Biochemist: The target is a bacterial polymerase nucleotidyl transferase domain-containing protein, with this sequence: MDKKSNNIIKKEHLDVVERYVQKLRGEGLPIEGVYIFGSTATGKRNEWSDIDTCIISSSFGDDRLSNRVFLMKRVEGISDLIEPHPLSPEDFKDRYNPLVSEIKKWGVKVA

The starting binder is a nanobody, numbered sequentially along its chain: QVQLVETGGGSVQAGDSLTLSCAASERISSFSLMGWYRQVPGKEREPVAALNPPAGSTNYADSVEGRFTISRDNAKNTMYLRMSSLKPEDTAVYYCAALGQDYYGKYRFYWGQGTQVTVSS

Predicted starting complex, target first:
């Protein structure tokens, strides 16, 4: 049964992600794209991260943990609901990456 | 300025079908999201159906799954909602909505004025 929760974007979600993007850009992060998306609802029972946010940046290198930590540290002071997902522009071309496939099928570009 | 204009609302009986249209002032492919929302007086707007123009994917609220179909005609810049097996609970003002960029490139929701659908038992 296909639910539409992952494609329902409320103004408050857009506003929160916009503030996050402004913070990241203000710190010098080049951003080539931002997508809001949802994953399969494995977290319906403990779903505290409501806004899966993909940040595409040419500054993200191969150290995926460092990229994730960089983004997570900067969620502070914006919203506990943001779950950031770093990708490089090159990563975003990888059709075998399950995250990329999900974003291309269900993601909503917001910056 | 994106403008959205709904047509096709009206009064019908339970079990009937009705198709809503939403004409957009810009190409549908330029939006990140398009969809139909509905509002019963005194309640918040609720999502009904959504279309992701770049991906081509669609989603439906549980209450309309299997009865409603969202579609588009790119040449006419028009999105449709085909509603079948209508129920009195479907009575609402139906709004067309789109997420797209304004003149300054900022993403915003755009809304139509709404069209009334009334379903009598």
């Amino acid at each position: 049964m296909d639910k539409k929760s992952n494609n329902i974007i409320k103004k408050e979600h857009l506003d929160v992600v916009e503030r996050y993007v402004q913070k990241l850009r203000g710190e010098g992060l080049p951003i080539e794209g931002v997508y809001i998306f949802g994953s399969t609802a494995t977290g319906k029972r403990n779903e505290w991260s409501d806004i899966d946010t993909c940040i595409i940046s040419s500054s993200f290198g191969d150290d995926r943990l460092s990229n994730r930590v960089f983004l997570m540290k900067r969620v502070e002071g914006i919203s506990d609901l943001i779950e950031p997902h770093p990708l490089s522009p090159e990563d975003f071309k990888d059709r075998y990456n399950p995250l990329v496939s999900e974003i291309k099928k269900w993601g909503v570009k917001v910056a | 300025q994106v403008q959205l204009v709904e047509t096709g609302g009206g009064s019908v009986q339970a079990g009937d079908s009705l198709t809503l249209s939403c004409a957009a002032s810009e190409r549908i492919s330029s939006f990140s999201l398009m969809g139909w929302y509905r509002q019963v007086p005194g309640k918040e707007r609720e999502p009904v159906a959504a279309l992701n123009p770049p991906a081509g994917s669609t989603n439906y609220a549980d209450s309309v799954e299997g009865r409603f179909t969202i579609s588009r005609d790119n040449a006419k810049n028009t999105m449709y909602l085909r509603m079948s097996s209508l129920k009195p609970e479907d009575t609402a003002v139906y709004y067309c909505a789109a997420l797209g960029q304004d003149y300054y490139g900022k993403y915003r929701f755009y809304w139509g004025q709404g069209t009334q659908v009334t379903v009598s038992s």

Structural biologist: All structures and binding effects here are computed estimates, untested by experiment.

Biochemist: The first variant changes threonine 58 to isoleucine in the binder's CDR2, where Thr58 only grazes target Trp106. Would it be predicted to hold on more firmly?

Structural biologist: Yes, more firmly, making this the working design. Ile58 merely brushes target Lys4 and Trp106, which hardly explains the gain. Elsewhere, binder Phe109 picks up target Leu14, a plausible benefit, although binder Lys106 loses its packing against target Glu18 and binder Glu44 nears the like-charged target Glu12.

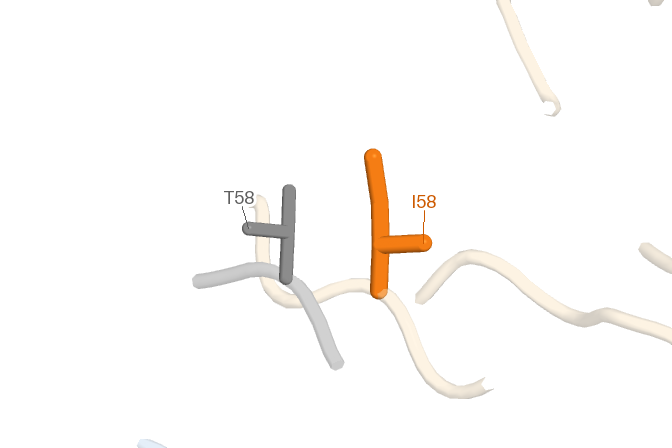
Threonine 58 to isoleucine, old side chain gray and new orange, with no target residues (blue in these close-ups) near enough to draw. Here and below, any dashes link polar atoms that lie close in one sampled model; the text counts only contacts that most of the models share.

Biochemist: Next come serine 57 to threonine and asparagine 59 to arginine. Ser57 hydrogen-bonds to the backbone of target Lys105 and rests on Trp106; Asn59 touches target Asn6. How does the computed favourability of binding respond?

Structural biologist: It goes up, and both mutations enter the working design. Thr57 keeps the hydrogen bond and adds packing on target Lys105, probably through its extra methyl. Arg59 bonds to the backbone of target Asn7 and lies against Asn7, Ile8 and Trp106. Either could be responsible.

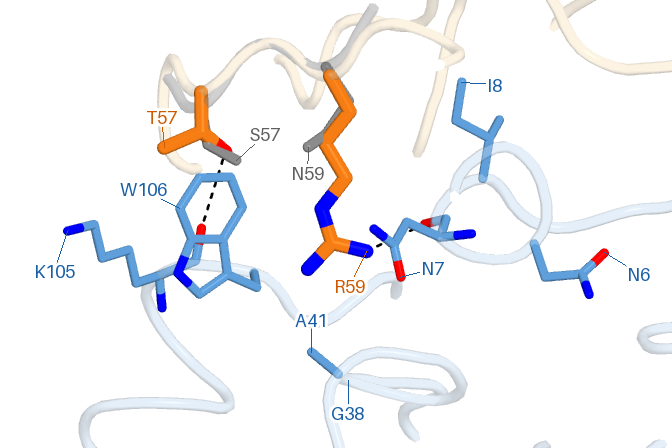
Serine 57 to threonine and asparagine 59 to arginine, with target Asn6, Asn7, Ile8, Lys105 and Trp106.

Biochemist: Asn52 hydrogen-bonds to the backbone of target Gly107, and Leu99 in CDR3 skims target Leu14 and the Val108–Val110 strand. Would asparagine 52 to phenylalanine with leucine 99 to glutamate help or hurt?

Structural biologist: Hurt badly, by prediction, leaving no reliable binding pose. Phenylalanine cannot make that hydrogen bond, and glutamate brings charge to a greasy patch; either might be the cause.

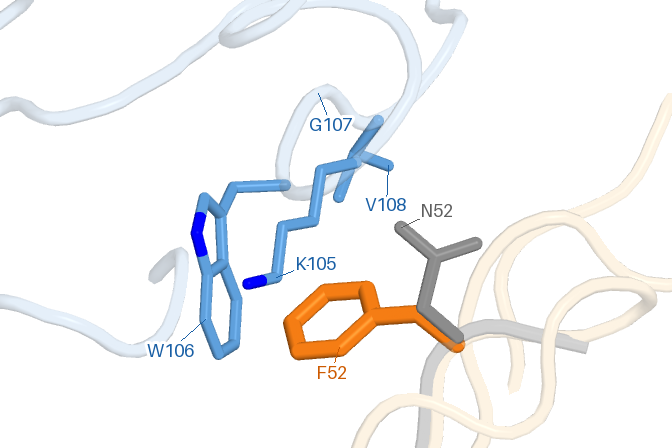
Asparagine 52 to phenylalanine, overlaid on the earlier pose, with target Lys105 through Val108.

Biochemist: Ala55 sits against target Lys105, and Arg59 contacts target Asn7, Ile8 and Trp106. Is alanine 55 to valine with arginine 59 to lysine beneficial, detrimental or neutral?

Structural biologist: Detrimental in the model. Both new residues keep the same partners, including the backbone hydrogen bond from position 59, so the contacts don't account for the decline.

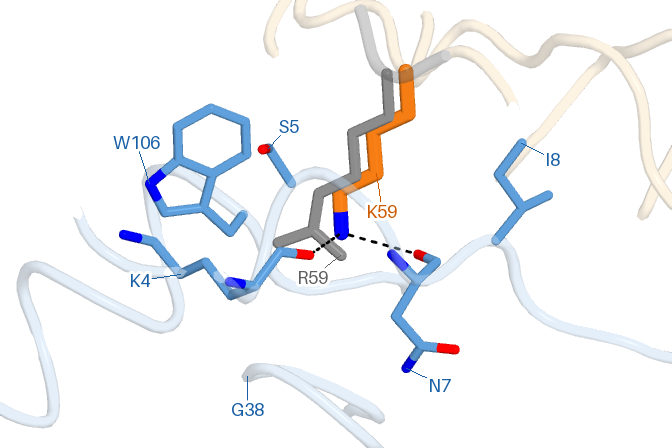
Arginine 59 to lysine, with target Asn7, Ile8 and Trp106.

Biochemist: Before I order leucine 33 to tryptophan with threonine 57 to serine, does binding suffer? Leu33 in CDR1 touches target Val108; Thr57 engages target Lys105 and Trp106.

Structural biologist: Yes, predicted binding suffers severely, with no trustworthy pose. Serine served at 57 in earlier designs, so I suspect the bulky tryptophan, though it isn't tested alone.

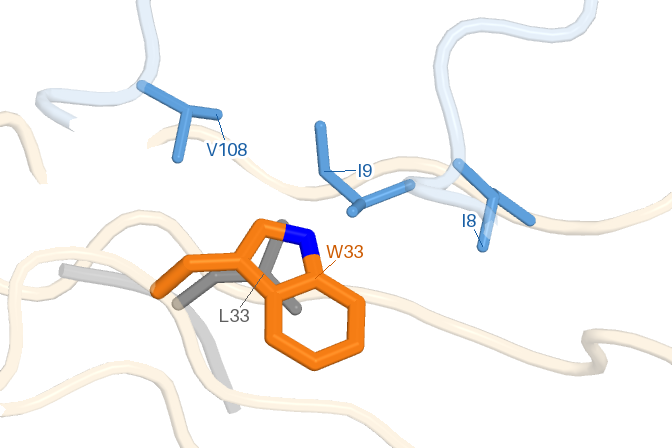
Leucine 33 to tryptophan, with target Ile8, Ile9 and Val108.

Biochemist: Would leucine 99 to valine alone give a firmer hold? Leu99 still makes only glancing contact with target Leu14 and the Val108–Val110 strand.

Structural biologist: No, the expected hold is far weaker, and the complex becomes uncertain. Such light contacts don't explain so large a response to a slightly shorter side chain.

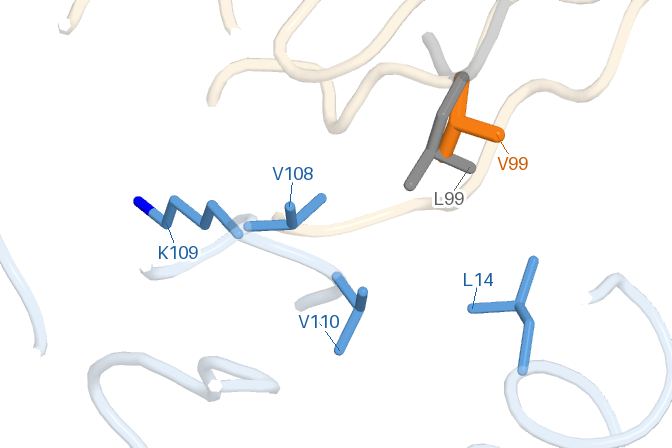
Leucine 99 to valine, overlaid on the earlier pose, with target Leu14 and Val108 through Val110.

Biochemist: Arg59 bonds to target Asn7, while binder Phe109 covers target Lys10, Lys11 and Leu14. How do arginine 59 to valine and phenylalanine 109 to glutamate affect the favourability of binding?

Structural biologist: The estimate drops sharply, without a dependable pose. Glutamate might seem suited to lysines, but the ring probably exploits their hydrocarbon stems along with the leucine. Valine also removes a polar side chain at 59, so the blame is unresolved.

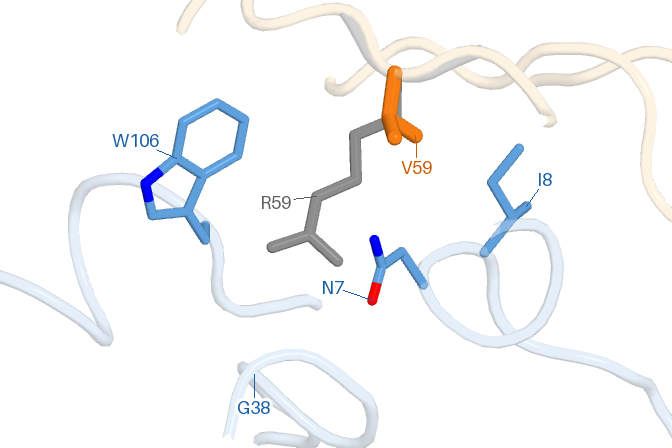
Arginine 59 to valine, overlaid on the earlier pose, with target Asn7, Ile8 and Trp106.

Biochemist: Ser32 hydrogen-bonds to the backbone of target Lys109, and binder Tyr107 lies across target Lys109, Val110 and Ala111. Would serine 32 to aspartate with tyrosine 107 to valine help or hurt?

Structural biologist: Hurt greatly, in the prediction; no convincing complex emerges. Aspartate lacks serine's hydrogen-donating hydroxyl, and valine is probably too small to span the strand. Both could matter.

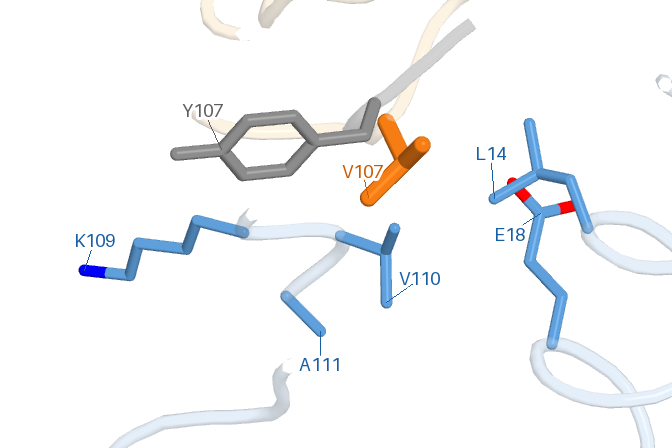
Tyrosine 107 to valine, overlaid on the earlier pose, with target Lys109, Val110 and Ala111.

Biochemist: Choose a label for alanine 55 to aspartate with lysine 106 to tyrosine. Ala55 touches target Lys105, and binder Lys106 just reaches target Glu18 and Gln22.

Structural biologist: Strongly detrimental, as computed, with the pose in doubt. Aspartate may fit poorly where a methyl sat, even beside a lysine, while tyrosine removes a positive charge near target Glu18.

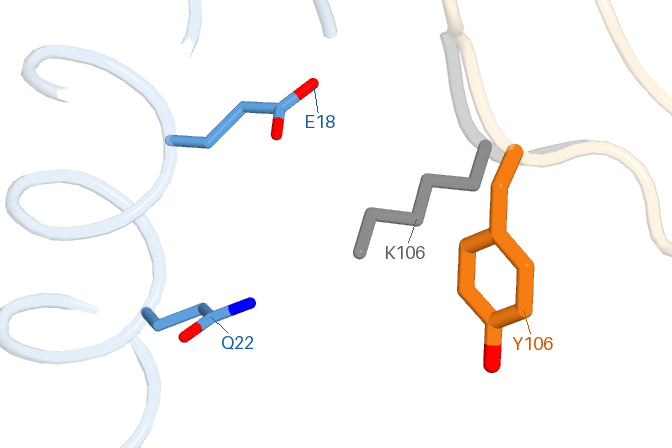
Lysine 106 to tyrosine, overlaid on the earlier pose, with target Glu18 and Gln22.

Biochemist: Suppose I order just leucine 33 to methionine, at the contact with target Val108. Does that hurt binding?

Structural biologist: Yes, predicted binding suffers heavily, and the binder has no clear placement. Methionine is also hydrophobic, so leucine's particular shape seems to matter.

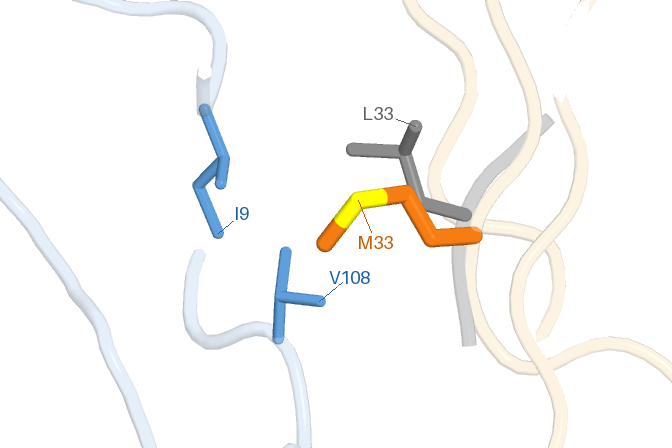
Leucine 33 to methionine, overlaid on the earlier pose, with target Ile9 and Val108.

Biochemist: Now combine arginine 59 to asparagine with leucine 99 to valine. Arg59 contacts target Asn7, Ile8 and Trp106; Leu99 skims target Leu14 and the strand. Would this hold more firmly?

Structural biologist: Yes, more firmly in the model, and it becomes the working design. Asn59 gives up the bond to target Asn7 but keeps Ile8 and Trp106, and Val99 now packs against target Leu14 and Val108. Binder Ser32 also gains target Val108, and binder Tyr37 gains target Ile8. Since the same valine fared badly alongside Arg59, the positions appear coupled; perhaps the smaller pair lets the binder settle closer.

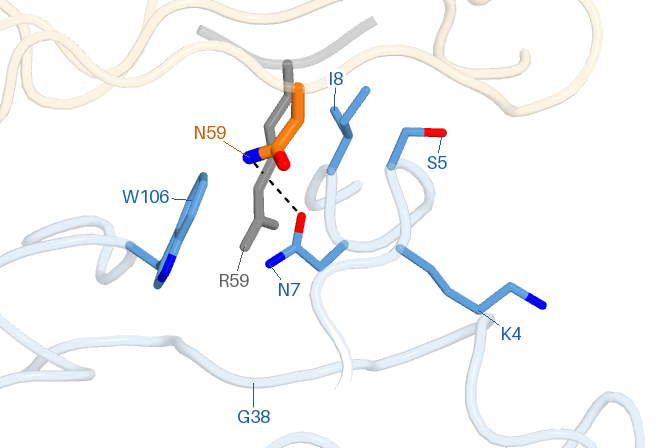
Arginine 59 to asparagine, with target Asn7, Ile8 and Trp106.

Biochemist: Ser32 now touches target Val108 and Lys109, keeping its backbone bond, and Leu33 meets Val108 too. What do serine 32 to arginine and leucine 33 to isoleucine do to the favourability of binding?

Structural biologist: The computed favourability plunges, and no pose is credible. Arginine may crowd the strand, and isoleucine branches at a different point from leucine, but their effects can't be separated.

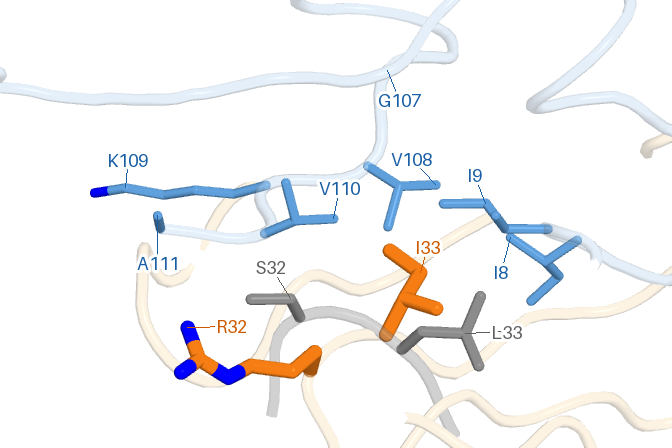
Serine 32 to arginine and leucine 33 to isoleucine, with target Ile8, Ile9 and Gly107 through Ala111.

Biochemist: Would serine 32 to histidine with valine 99 to methionine help or hurt? Ser32 holds the target strand, and Val99 contacts target Leu14 and Val108.

Structural biologist: Hurt considerably, the prediction says, with no settled pose. Both replacements are larger and may overfill the space around target Val108.

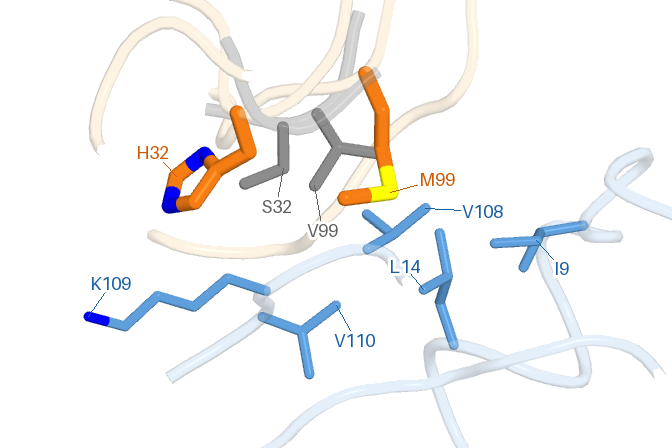
Serine 32 to histidine and valine 99 to methionine, with target Leu14, Val108 and Lys109.

Biochemist: Which label fits serine 32 to valine alone, where serine bonds to the backbone of target Lys109?

Structural biologist: Markedly detrimental in the model, again without a reliable pose. Valine is fairly small but has no hydroxyl. With the other replacements at 32, this suggests a need for both compactness and that hydrogen bond.

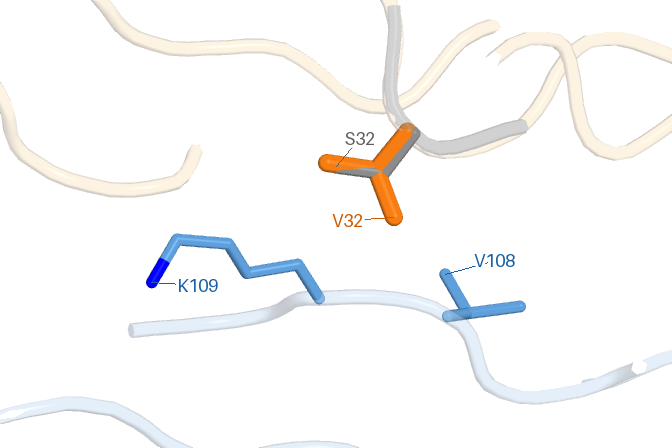
Serine 32 to valine, overlaid on the earlier pose, with target Val108 and Lys109.

Biochemist: If leucine 33 to arginine goes on my order sheet, replacing the leucine against target Val108, does binding suffer?

Structural biologist: Yes, predicted binding is far poorer and the arrangement uncertain. A long, charged side chain probably suits this nonpolar contact badly, consistent with a preference for leucine's shape.

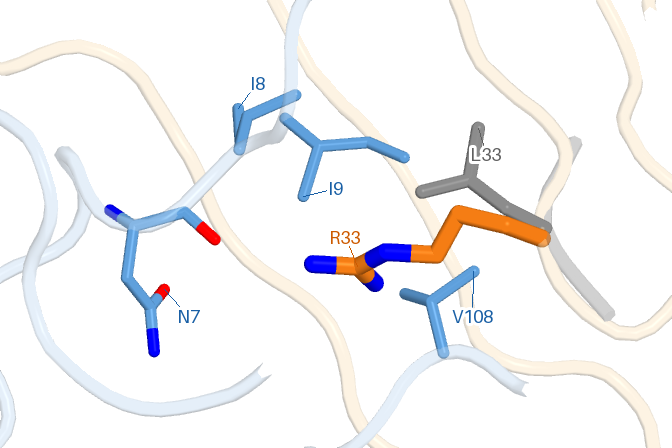
Leucine 33 to arginine, overlaid on the earlier pose, with target Ile8, Ile9 and Val108.

Biochemist: Ala50 lies against target Ile8, and Thr57 bonds to the backbone of target Lys105. Would alanine 50 to lysine with threonine 57 to leucine hold more firmly?

Structural biologist: No, much less firmly by prediction, with no believable pose. Lysine may force bulk and charge against the isoleucine, while leucine lacks threonine's hydroxyl. Either could disrupt the fit.

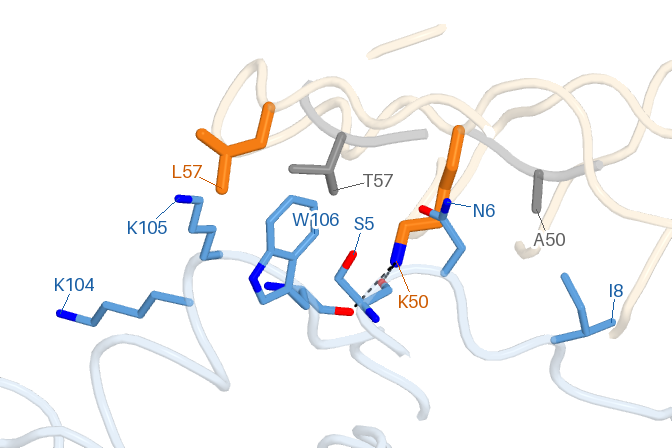
Alanine 50 to lysine and threonine 57 to leucine, with target Ile8, Lys105 and Trp106.

Biochemist: Thr57 engages target Lys105 and Trp106; binder Tyr107 spans target Lys109 to Ala111. How do threonine 57 to tyrosine and tyrosine 107 to methionine affect the favourability of binding?

Structural biologist: The estimate falls steeply. Tyr57 touches the same residues but loses the backbone hydrogen bond, and Met107 reaches only target Val110. Binder Ser32 and Val99 both lose their packing on target Val108, suggesting that the central contact loosens too.

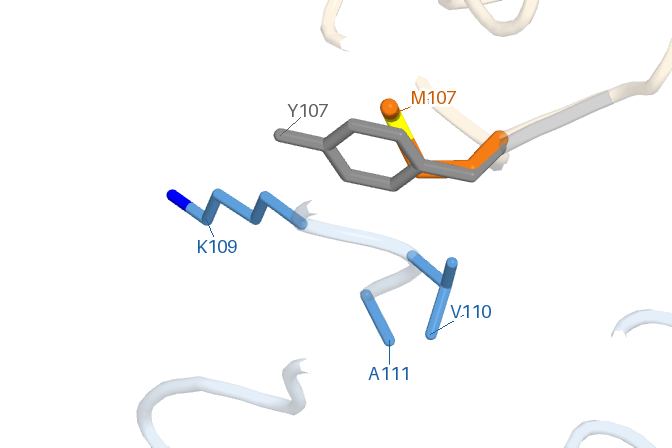
Tyrosine 107 to methionine, with target Lys109, Val110 and Ala111.

Biochemist: Which design comes out best overall?

Structural biologist: The one carrying serine 57 to threonine, threonine 58 to isoleucine and leucine 99 to valine, with the original Asn59 restored. It is predicted to bind far better than the start, with a confidently modelled interface.

Its sequence is: QVQLVETGGGSVQAGDSLTLSCAASERISSFSLMGWYRQVPGKEREPVAALNPPAGTINYADSVEGRFTISRDNAKNTMYLRMSSLKPEDTAVYYCAAVGQDYYGKYRFYWGQGTQVTVSS

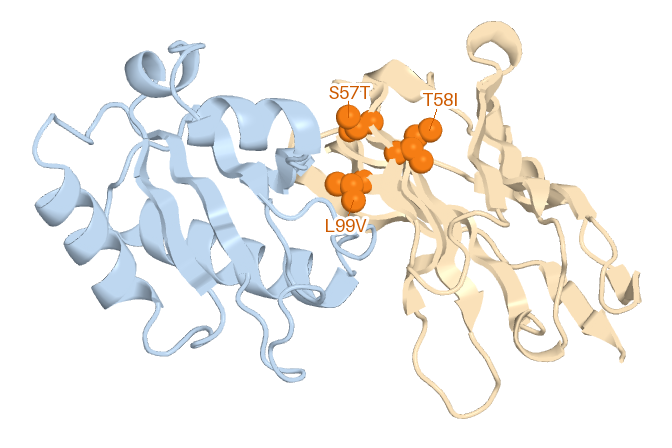
The final complex, target pale blue and binder pale orange, with side chains that differ from the start as orange spheres.

Biochemist: So what does this target want from a binder?

Structural biologist: The predictions favor compact polar residues hydrogen-bonding to its backbone: binder Ser32 to target Lys109, Asn52 to Gly107, and Thr57 to Lys105. They favor well-fitted hydrophobic residues in between: binder Leu33 and Val99 against target Val108, Ala50 against target Ile8, and Ala55 against target Lys105. Ile58 helps despite little contact, and Val99 is favored with Asn59 rather than Arg59.

Aromatic rings supply broad coverage, with binder Tyr107 on the target's terminal strand, Phe109 over target Ile9, Lys10, Lys11 and Leu14, and Tyr37 on target Ile8. Binder Lys106 adds a salt bridge to target Glu18.

The clearest things to avoid are replacements of Ser32 or Leu33, where even single mutations fare badly. On weaker evidence from paired mutations, the predictions also disfavor losing the backbone hydrogen bonds, giving up the CDR3 rings at 107 and 109, or putting bulk or charge into the small hydrophobic contacts.